# Nanobody design against a Kineococcus cupin

The target was the Cupin 2 conserved barrel domain protein from Kineococcus.

Target sequence: MGTGRARPAQEFAEPAGPWVPAPAPARGVWNRVLGGEGDDAALLQRYEPGGTSGTEVLRHEHWEEVYVLSGALTDLTSGVVATAGTYAFRPPGMPHGPYRSEGGWEALVTTCPAAATTRPAAAD

Starting nanobody sequence: QVQLVESGGGLVQAGGSLRLSCAASGSISGPFIMGWYRQAPGKERELVAAITSDDITAYADSVKGRFTISRDNAKNTVYLQMNSLKPEDTAVYYCNFRPIRVNVPPSEIDNYWGKGTPVTVSS

Backbone model:
């Protein structure tokens, strides 16, 4: 286990947890936690056809990764449509979205607390 | 190529209203986003509001409930209705046009800007 993260090891298995609706103002957006919680988690996120994150630009105080599994998601400010096999990495505070999916969309999302970043110790 | 012509800026008292307009012309095909950004002296340009070619809207948190973006499809014109204006809304407001593209990084999507229209909100 890495320092500062208290997530148990997990093996290949079908996800068992429930799909939980994302909080308002999102509509037709669901999360399914694969492991962890809060800003230290991995989850599947699904947009139903016509799903939306709302009308406000989003900002998170955590690191975020997104790997797209299926469908198409439109970023209403950048003009990017994200489809399967694409990847995003967002530092804390980065403005993004809001989002809409006409046909549906699903991705793996991981979050990491801002304080979990170390100094650039990779060279050590 | 897309050209943008802004109008409607000016001086207004706090609590007042203004309506900005931006007409787009040129080679407009496919889905797009139009919107308004603003820049106050010494600050970075920030999003105010955006609207897609199929009328889906996005707003900065600081203006939601006070500003409304809308579009006239027949004229390729977007409007920003600014109500309950505050001195902190003082800035140059820029119209923006951006194509919507699949799986293209934002840095590779062409970005078109108007010349800007100043808005001053006095107390």
């Amino acid at each position: 286990m890495g320092t500062g993260r208290a997530r148990p090891a997990q093996e290949f298995a079908e996800p068992a947890g429930p799909w939980v609706p994302a909080p308002a103002p999102a509509r037709g957006v669901w999360n399914r936690v694969l492991g962890g919680e809060g800003d230290d988690a991995a989850l599947l996120q699904r947009y139903e056809p016509g799903g939306t994150s709302g009308t406000e630009v989003l900002r998170h105080e955590h690191w975020e990764e997104v790997y797209v599994l299926s469908g198409a998601l439109t970023d209403l400010t950048s003009g990017v449509v994200a489809t399967a096999g694409t990847y995003a990495f967002r530092p804390p505070g980065m403005p993004h979205g809001p989002y809409r999916s006409e046909g549906g969309w699903e991705a793996l999302v991981t979050t990491c607390p801002a304080a979990a970043t170390t100094r650039p110790a990779a060279a050590d | 190529q897309v050209q943008l012509v802004e109008s409607g800026g000016g001086l207004v008292q706090a609590g007042g209203s203004l309506r900005l307009s931006c007409a787009a012309s040129g080679s407009i095909s496919g889905p797009f986003i139009m919107g308004w950004y603003r820049q106050a002296p010494g600050k970075e340009r920030e999003l105010v509001a955006a609207i897609t070619s199929d009328d889906i809207t996005a707003y900065a948190d600081s203006v939601k409930g006070r500003f409304t973006i809308s579009r006239d499809n027949a004229k390729n014109t977007v409007y920003l209705q600014m109500n309950s204006l505050k001195p902190e809304d003082t800035a140059v407001y820029y119209c923006n046009f951006r194509p919507i593209r699949v799986n293209v990084p934002p840095s590779e999507i062409d970005n078109y800007w108007g010349k800007g229209t100043p808005v001053t909100v006095s107390s």

Every structure and binding outcome described here was predicted by computation rather than measured.

## CDR3 and CDR2 contacts

Trial 1 made the CDR3 edits I100L, V102R and N103G. I100 had rested against target G79, and V102 against target V81. N103 had paired backbones with target V81, hydrogen-bonded to target T83 and touched target T86. The variant scored far below the start. It had no reliably predicted pose, so no single edit could be blamed.

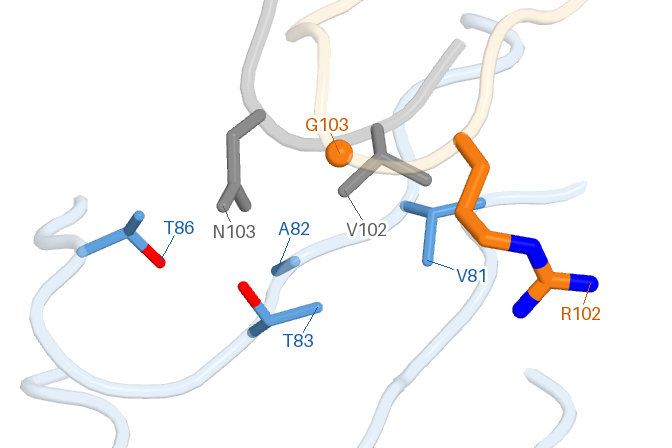
N103G and V102R overlaid on the earlier pose near target V81, T83 and T86, with old side chains gray, new ones orange and target residues blue. Each close-up shows one of several predicted models, with close polar atoms joined by dashes; the discussion ignores those that don't recur across predictions.

Trial 2 applied I56Y, R98K and R101V to the start. I56 in CDR2 had touched target L76 and R100. In CDR3, R98 had touched target S78, and R101 had paired backbones with target G79 and V81. The calculation favored this set, which became the best design so far. Those contacts persisted, K98 added a hydrogen bond to the target T77 backbone, and binder I109 reached target G79. The shorter lysine may have placed its charge better against this loop, though its effect was not isolated.

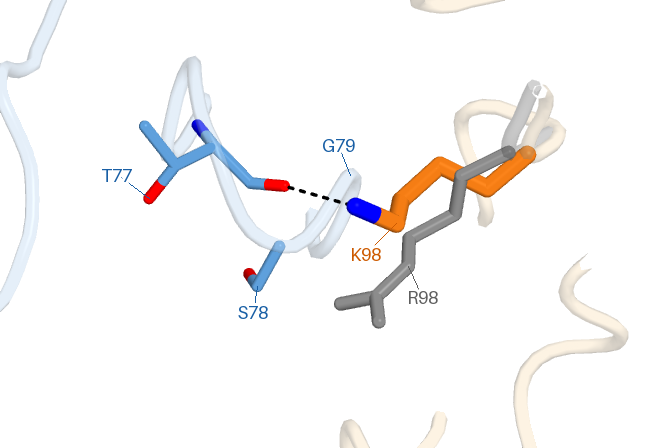
R98K beside target T77, S78 and G79.

Trial 3 added V101Q and V102R to that design, replacing valines that had respectively paired with the target strand and packed on target V81. It scored below the best design so far. Both new residues kept those contacts, and binder I100 shifted from target G79 to T74. Binder I33 lost target T77, and N103 lost its bond to the target T83 backbone, suggesting that the longer polar side chains unsettled CDR3.

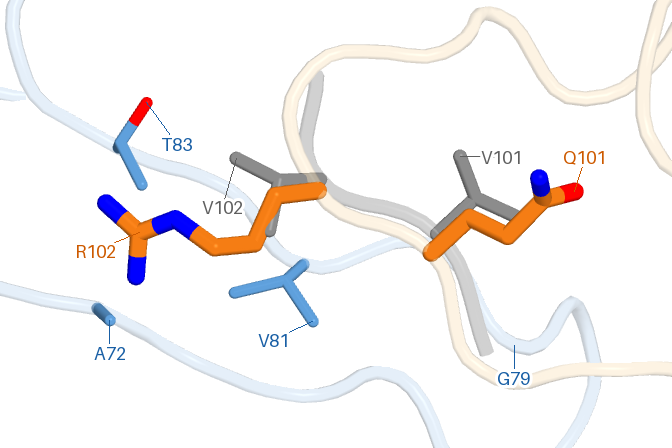
V101Q and V102R with target G79, V81 and T83.

Trial 4 combined T52E, I100V and V101I. Binder T52 had grazed target L76, I100 had packed on target G79, and V101 had paired with the strand. The combination was disfavored. E52 gained packing on target L76 and a salt bridge to target R100, and I101 kept the pairing, but the smaller V100 hardly reached the target. Binder I33 and L47 left target T77, and Y59 lost its bond to target V57. These losses may have outweighed the new charge pair.

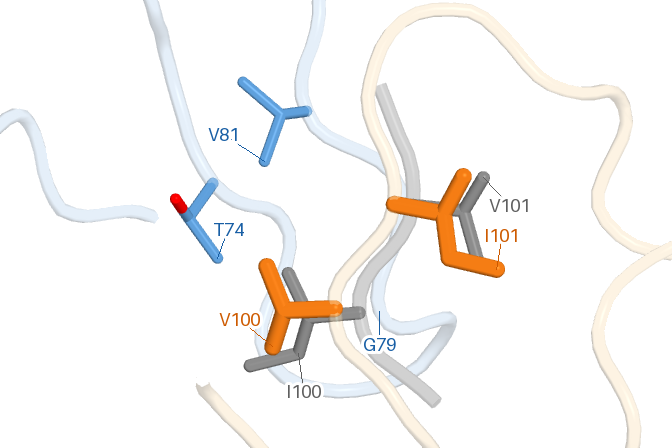
V101I and I100V near target T74, G79 and V81.

## The CDR3 loop and target residues 77 to 86

Trial 5 tried Y59H, P99S and N103W. Binder Y59 had paired backbones with target T55 and V57, P99 had brushed target G79, and N103 had bonded to target V81 and T83. The calculation strongly disfavored the variant and gave no dependable pose. Tryptophan probably could not reproduce asparagine's compact hydrogen bonding.

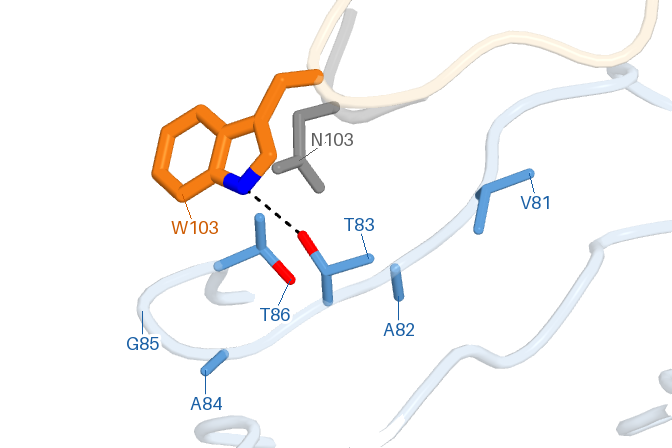
N103W beside target residues V81 through T86.

In trial 6 the edits were Y59F, K98R and N103L. Y59 had bonded to target T55 and V57, K98 to target T77, and N103 to target V81 and T83. The result scored far below the best design so far, with its placement uncertain. Leucine is close to asparagine in size but lacks the amide, so lost polarity was a plausible cause.

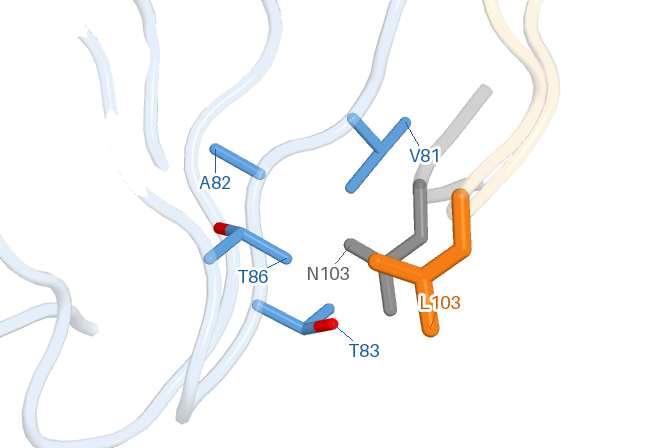
N103L with target V81, T83 and T86.

Trial 7 paired K98I with N103Y, where the old residues had contacted target T77 and S78, and target V81, T83 and T86, respectively. The pair was heavily disfavored, and no trustworthy complex emerged. Changing both hydrogen-bonding side chains may have loosened CDR3 at each end of its strand pairing.

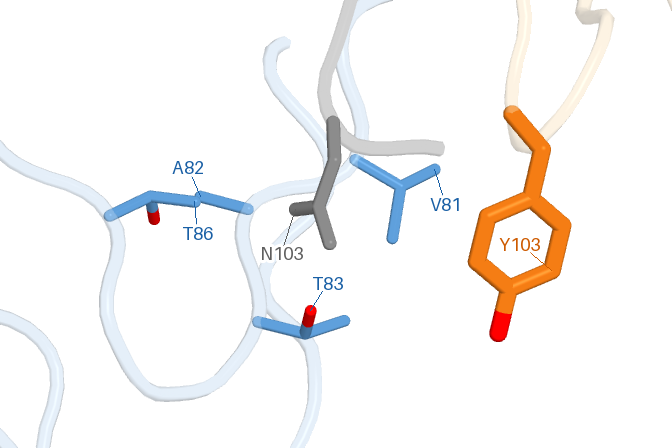
N103Y overlaid on the earlier pose near target V81, T83 and T86.

Trial 8 introduced A58I, V101Y and N103S. Binder A58 had packed on target P98, V101 had paired with the strand, and N103 had bonded to target T83. This variant scored far below the best design so far and could not be placed confidently. Serine is polar but perhaps too short to stand in for asparagine, although either bulkier substitution could also have contributed.

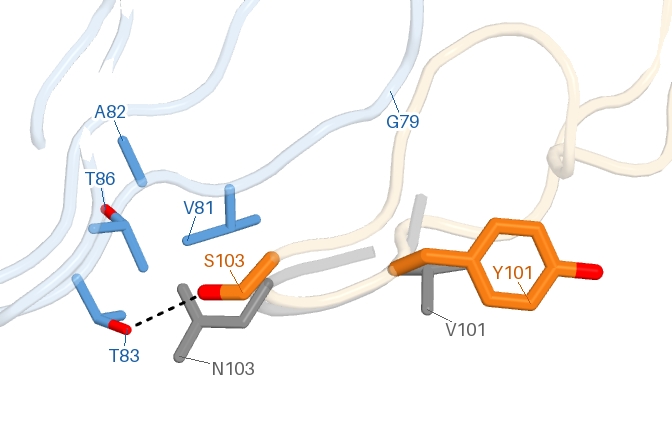
N103S and V101Y near target G79, V81, T83 and T86.

Trial 9 made P99N and N103H, changing a proline that had skimmed target G79 and the asparagine at target T83. It was strongly disfavored, leaving no reliable contacts to inspect. Removing proline may have made the loop more flexible, and histidine presents its polar atoms differently from an amide.

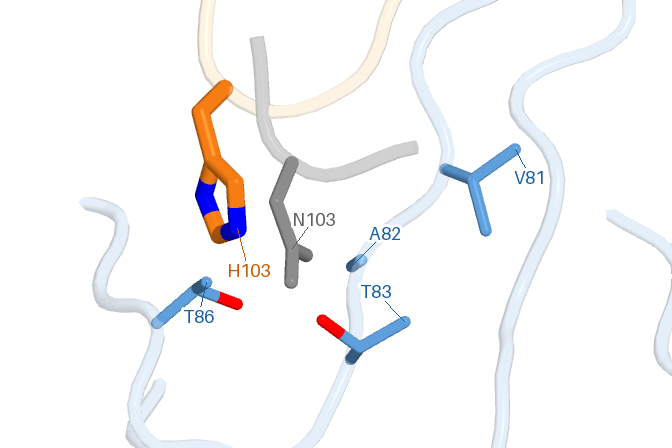
N103H beside target V81, T83 and T86.

Trial 10 tested K98G and I100T. K98 had engaged target T77 and S78, while I100 had covered target G79. The design scored far below the best design so far and lacked a credible pose. Keeping binder N103 was therefore not enough, and the lysine's hydrogen bond, the isoleucine's nonpolar bulk or both probably mattered too.

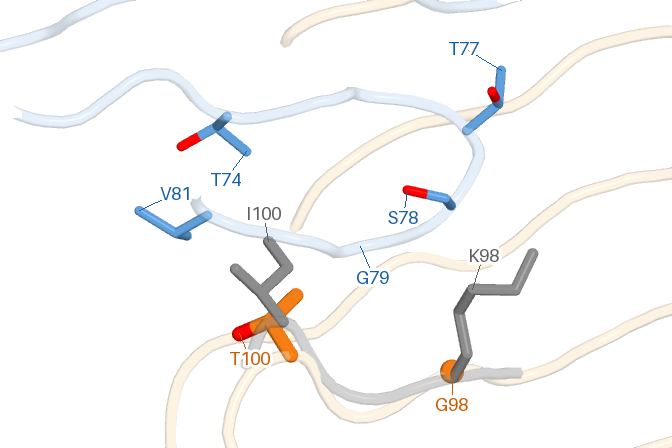
I100T and K98G overlaid on the earlier pose near target T74, T77, S78 and G79.

Trial 11 brought together I33Y, T52N and N103R. I33 in CDR1 had packed on target L76 and T77, binder T52 had lightly touched target L76, and N103 had bonded to target T83. The calculation disfavored it by a wide margin, without settling on a pose. Arginine may have been too long for the asparagine's site.

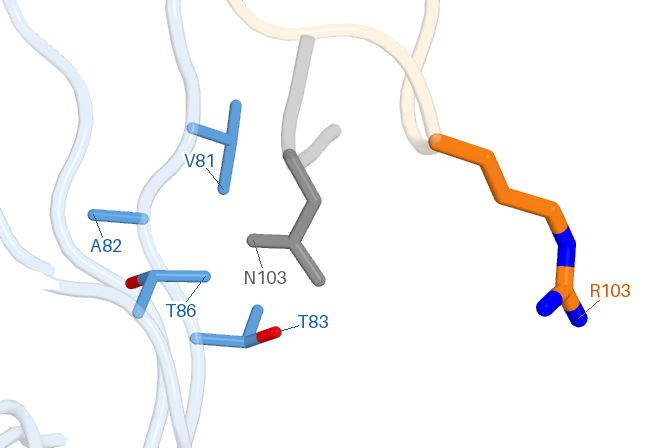
N103R overlaid on the earlier pose near target V81, T83 and T86.

Trial 12 used P99R and N103G, at the proline grazing target G79 and the asparagine contacting target V81, T83 and T86. It scored far below the best design so far. R99 made only marginal contact. G103 kept the backbone bond to target V81 but lost target T83 and T86, which suggested that the asparagine side chain mattered beyond strand pairing. Binder I33 and L47 also left target T77, and Y59 lost target V57.

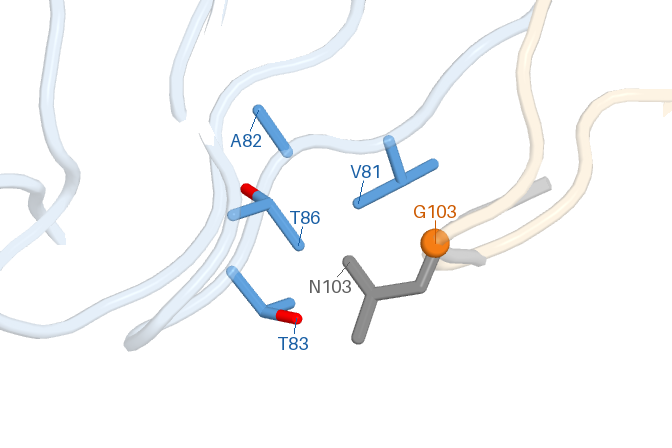
N103G with target V81, T83 and T86.

## The end of CDR2 and the paired strand

Trial 13 made Y59L and V101F. Both old residues had bonded through their backbones, Y59 to target T55 and V57, and V101 to target G79 and V81. The pair was disfavored. F101 preserved the pairing without adding contacts, L59 kept only target T55, and binder I33 lost target T77. The side chains may have acted indirectly, by shifting the backbone.

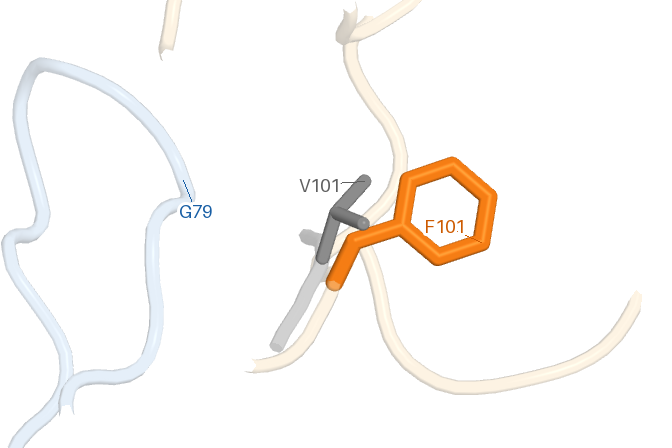
V101F beside target G79.

Trial 14 combined A58P, V101P and P106Y. A58 had touched target P98, V101 had paired with the strand, and P106 had lain against target S78 and V80. The variant scored far below the best design so far, and its pose was unreliable. Proline has no backbone NH, so at binder position 101 it likely disrupted strand pairing.

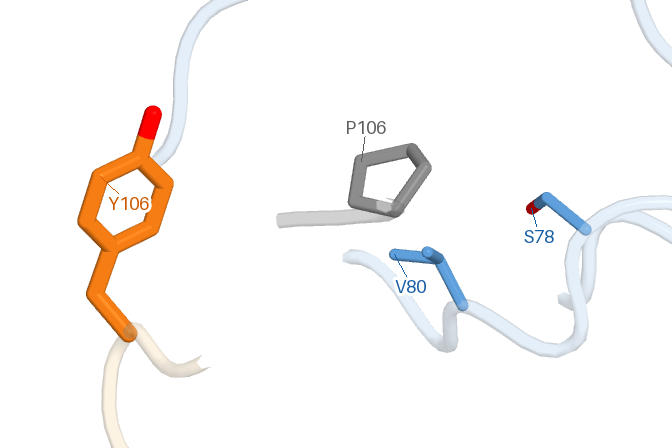
P106Y overlaid on the earlier pose near target S78 and V80.

Trial 15 paired A58P with I100L, where the old residues had packed on target P98 and G79, respectively. The calculation strongly favored it, and it replaced the trial 2 variant as the best design so far. L100 spanned target T74 and G79, while P58 only brushed target T55 and L76. Binder K98 gained a bond to the target L76 backbone and packing on target T77, which binder I33 and L47 no longer touched. Binder Y59 changed how it bonded to target T55. Leucine's branching and proline's rigidity may have seated the binder better, but their contributions were not separated.

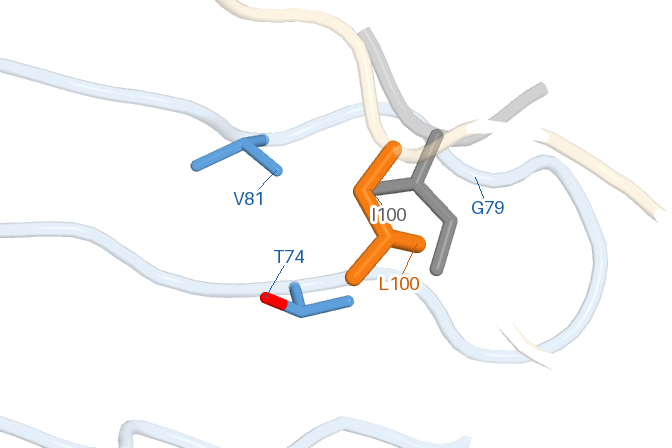
I100L with target T74, G79 and V81.

## CDR1 and the patch around target L76

Trial 16 applied I33T, Y59K and L100S to this new design. I33 had packed on target L76, Y59 had bonded to target T55, and L100 had covered target T74 and G79. The set was heavily disfavored and yielded no convincing pose. Small polar residues at binder positions 33 and 100 probably gave up useful nonpolar packing.

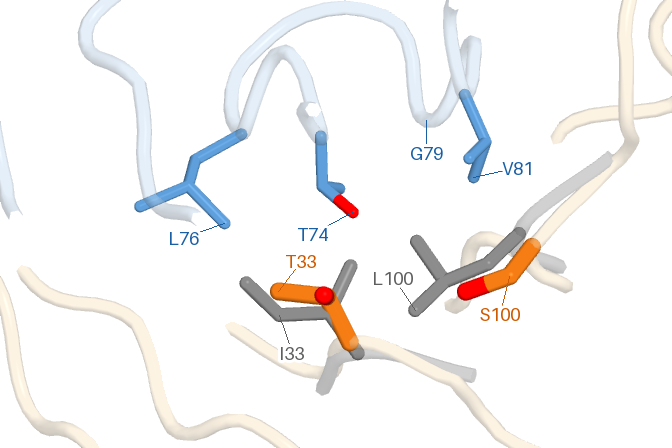
L100S and I33T near target T74, L76 and G79.

Trial 17 tried I33W, Y56H and L100F. I33 had touched target L76, Y56 had bonded to target T52 and packed on target R100, and L100 had met target T74 and G79. It scored far below the best design so far. The binder took a different pose, with W33 on target E48 and P49, H56 on target R27, and F100 on target W19 and W30. The larger rings at positions 33 and 100 may have fitted the original site poorly.

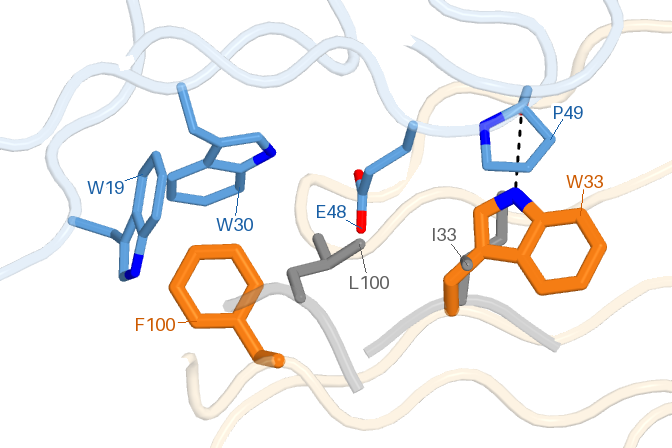
L100F and I33W near target W19, W30, E48 and P49, with the old binder overlaid on the new pose.

## The whole interface

The overall best design came from trial 15. It carried I56Y, A58P, R98K, I100L and R101V, scored far above the start, and had a confidently predicted interface.

Final sequence: QVQLVESGGGLVQAGGSLRLSCAASGSISGPFIMGWYRQAPGKERELVAAITSDDYTPYADSVKGRFTISRDNAKNTVYLQMNSLKPEDTAVYYCNFKPLVVNVPPSEIDNYWGKGTPVTVSS

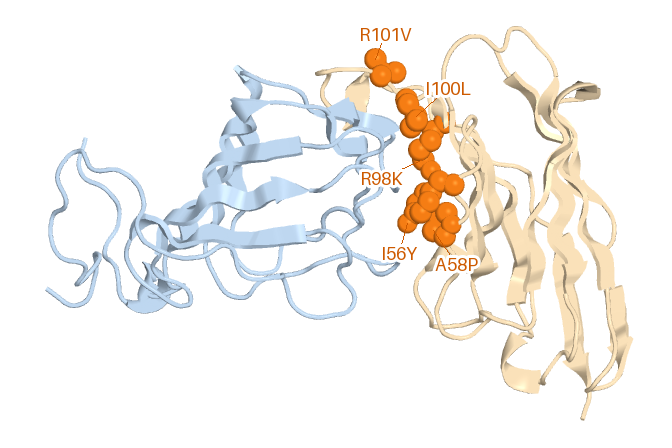
The final complex, with the target pale blue, the binder pale orange and side chains that differ from the start as orange spheres.

The predictions favored a CDR3 that paired its backbone with target G79 and V81, with valines at binder positions 101 and 102. Around that pairing they favored lysine at 98 to bond to the target L76 and T77 backbone, leucine at 100 to cover target T74 and G79, and asparagine at 103 to bond to target T83. Binder P106 and I109 supplied nonpolar packing on target V80.

Outside CDR3, the favored design had aliphatic I33 against target L76, acidic D54 and aromatic Y56 against target R100, and P58 next to Y59, whose backbone bonded to target T55.

The calculations argued most consistently against replacing binder N103, since every variant that did so scored far lower, though always with other edits present. With the same caveat, they disfavored proline at 101, loss of the lysine at 98, and smaller, polar or aromatic residues at 33 and 100.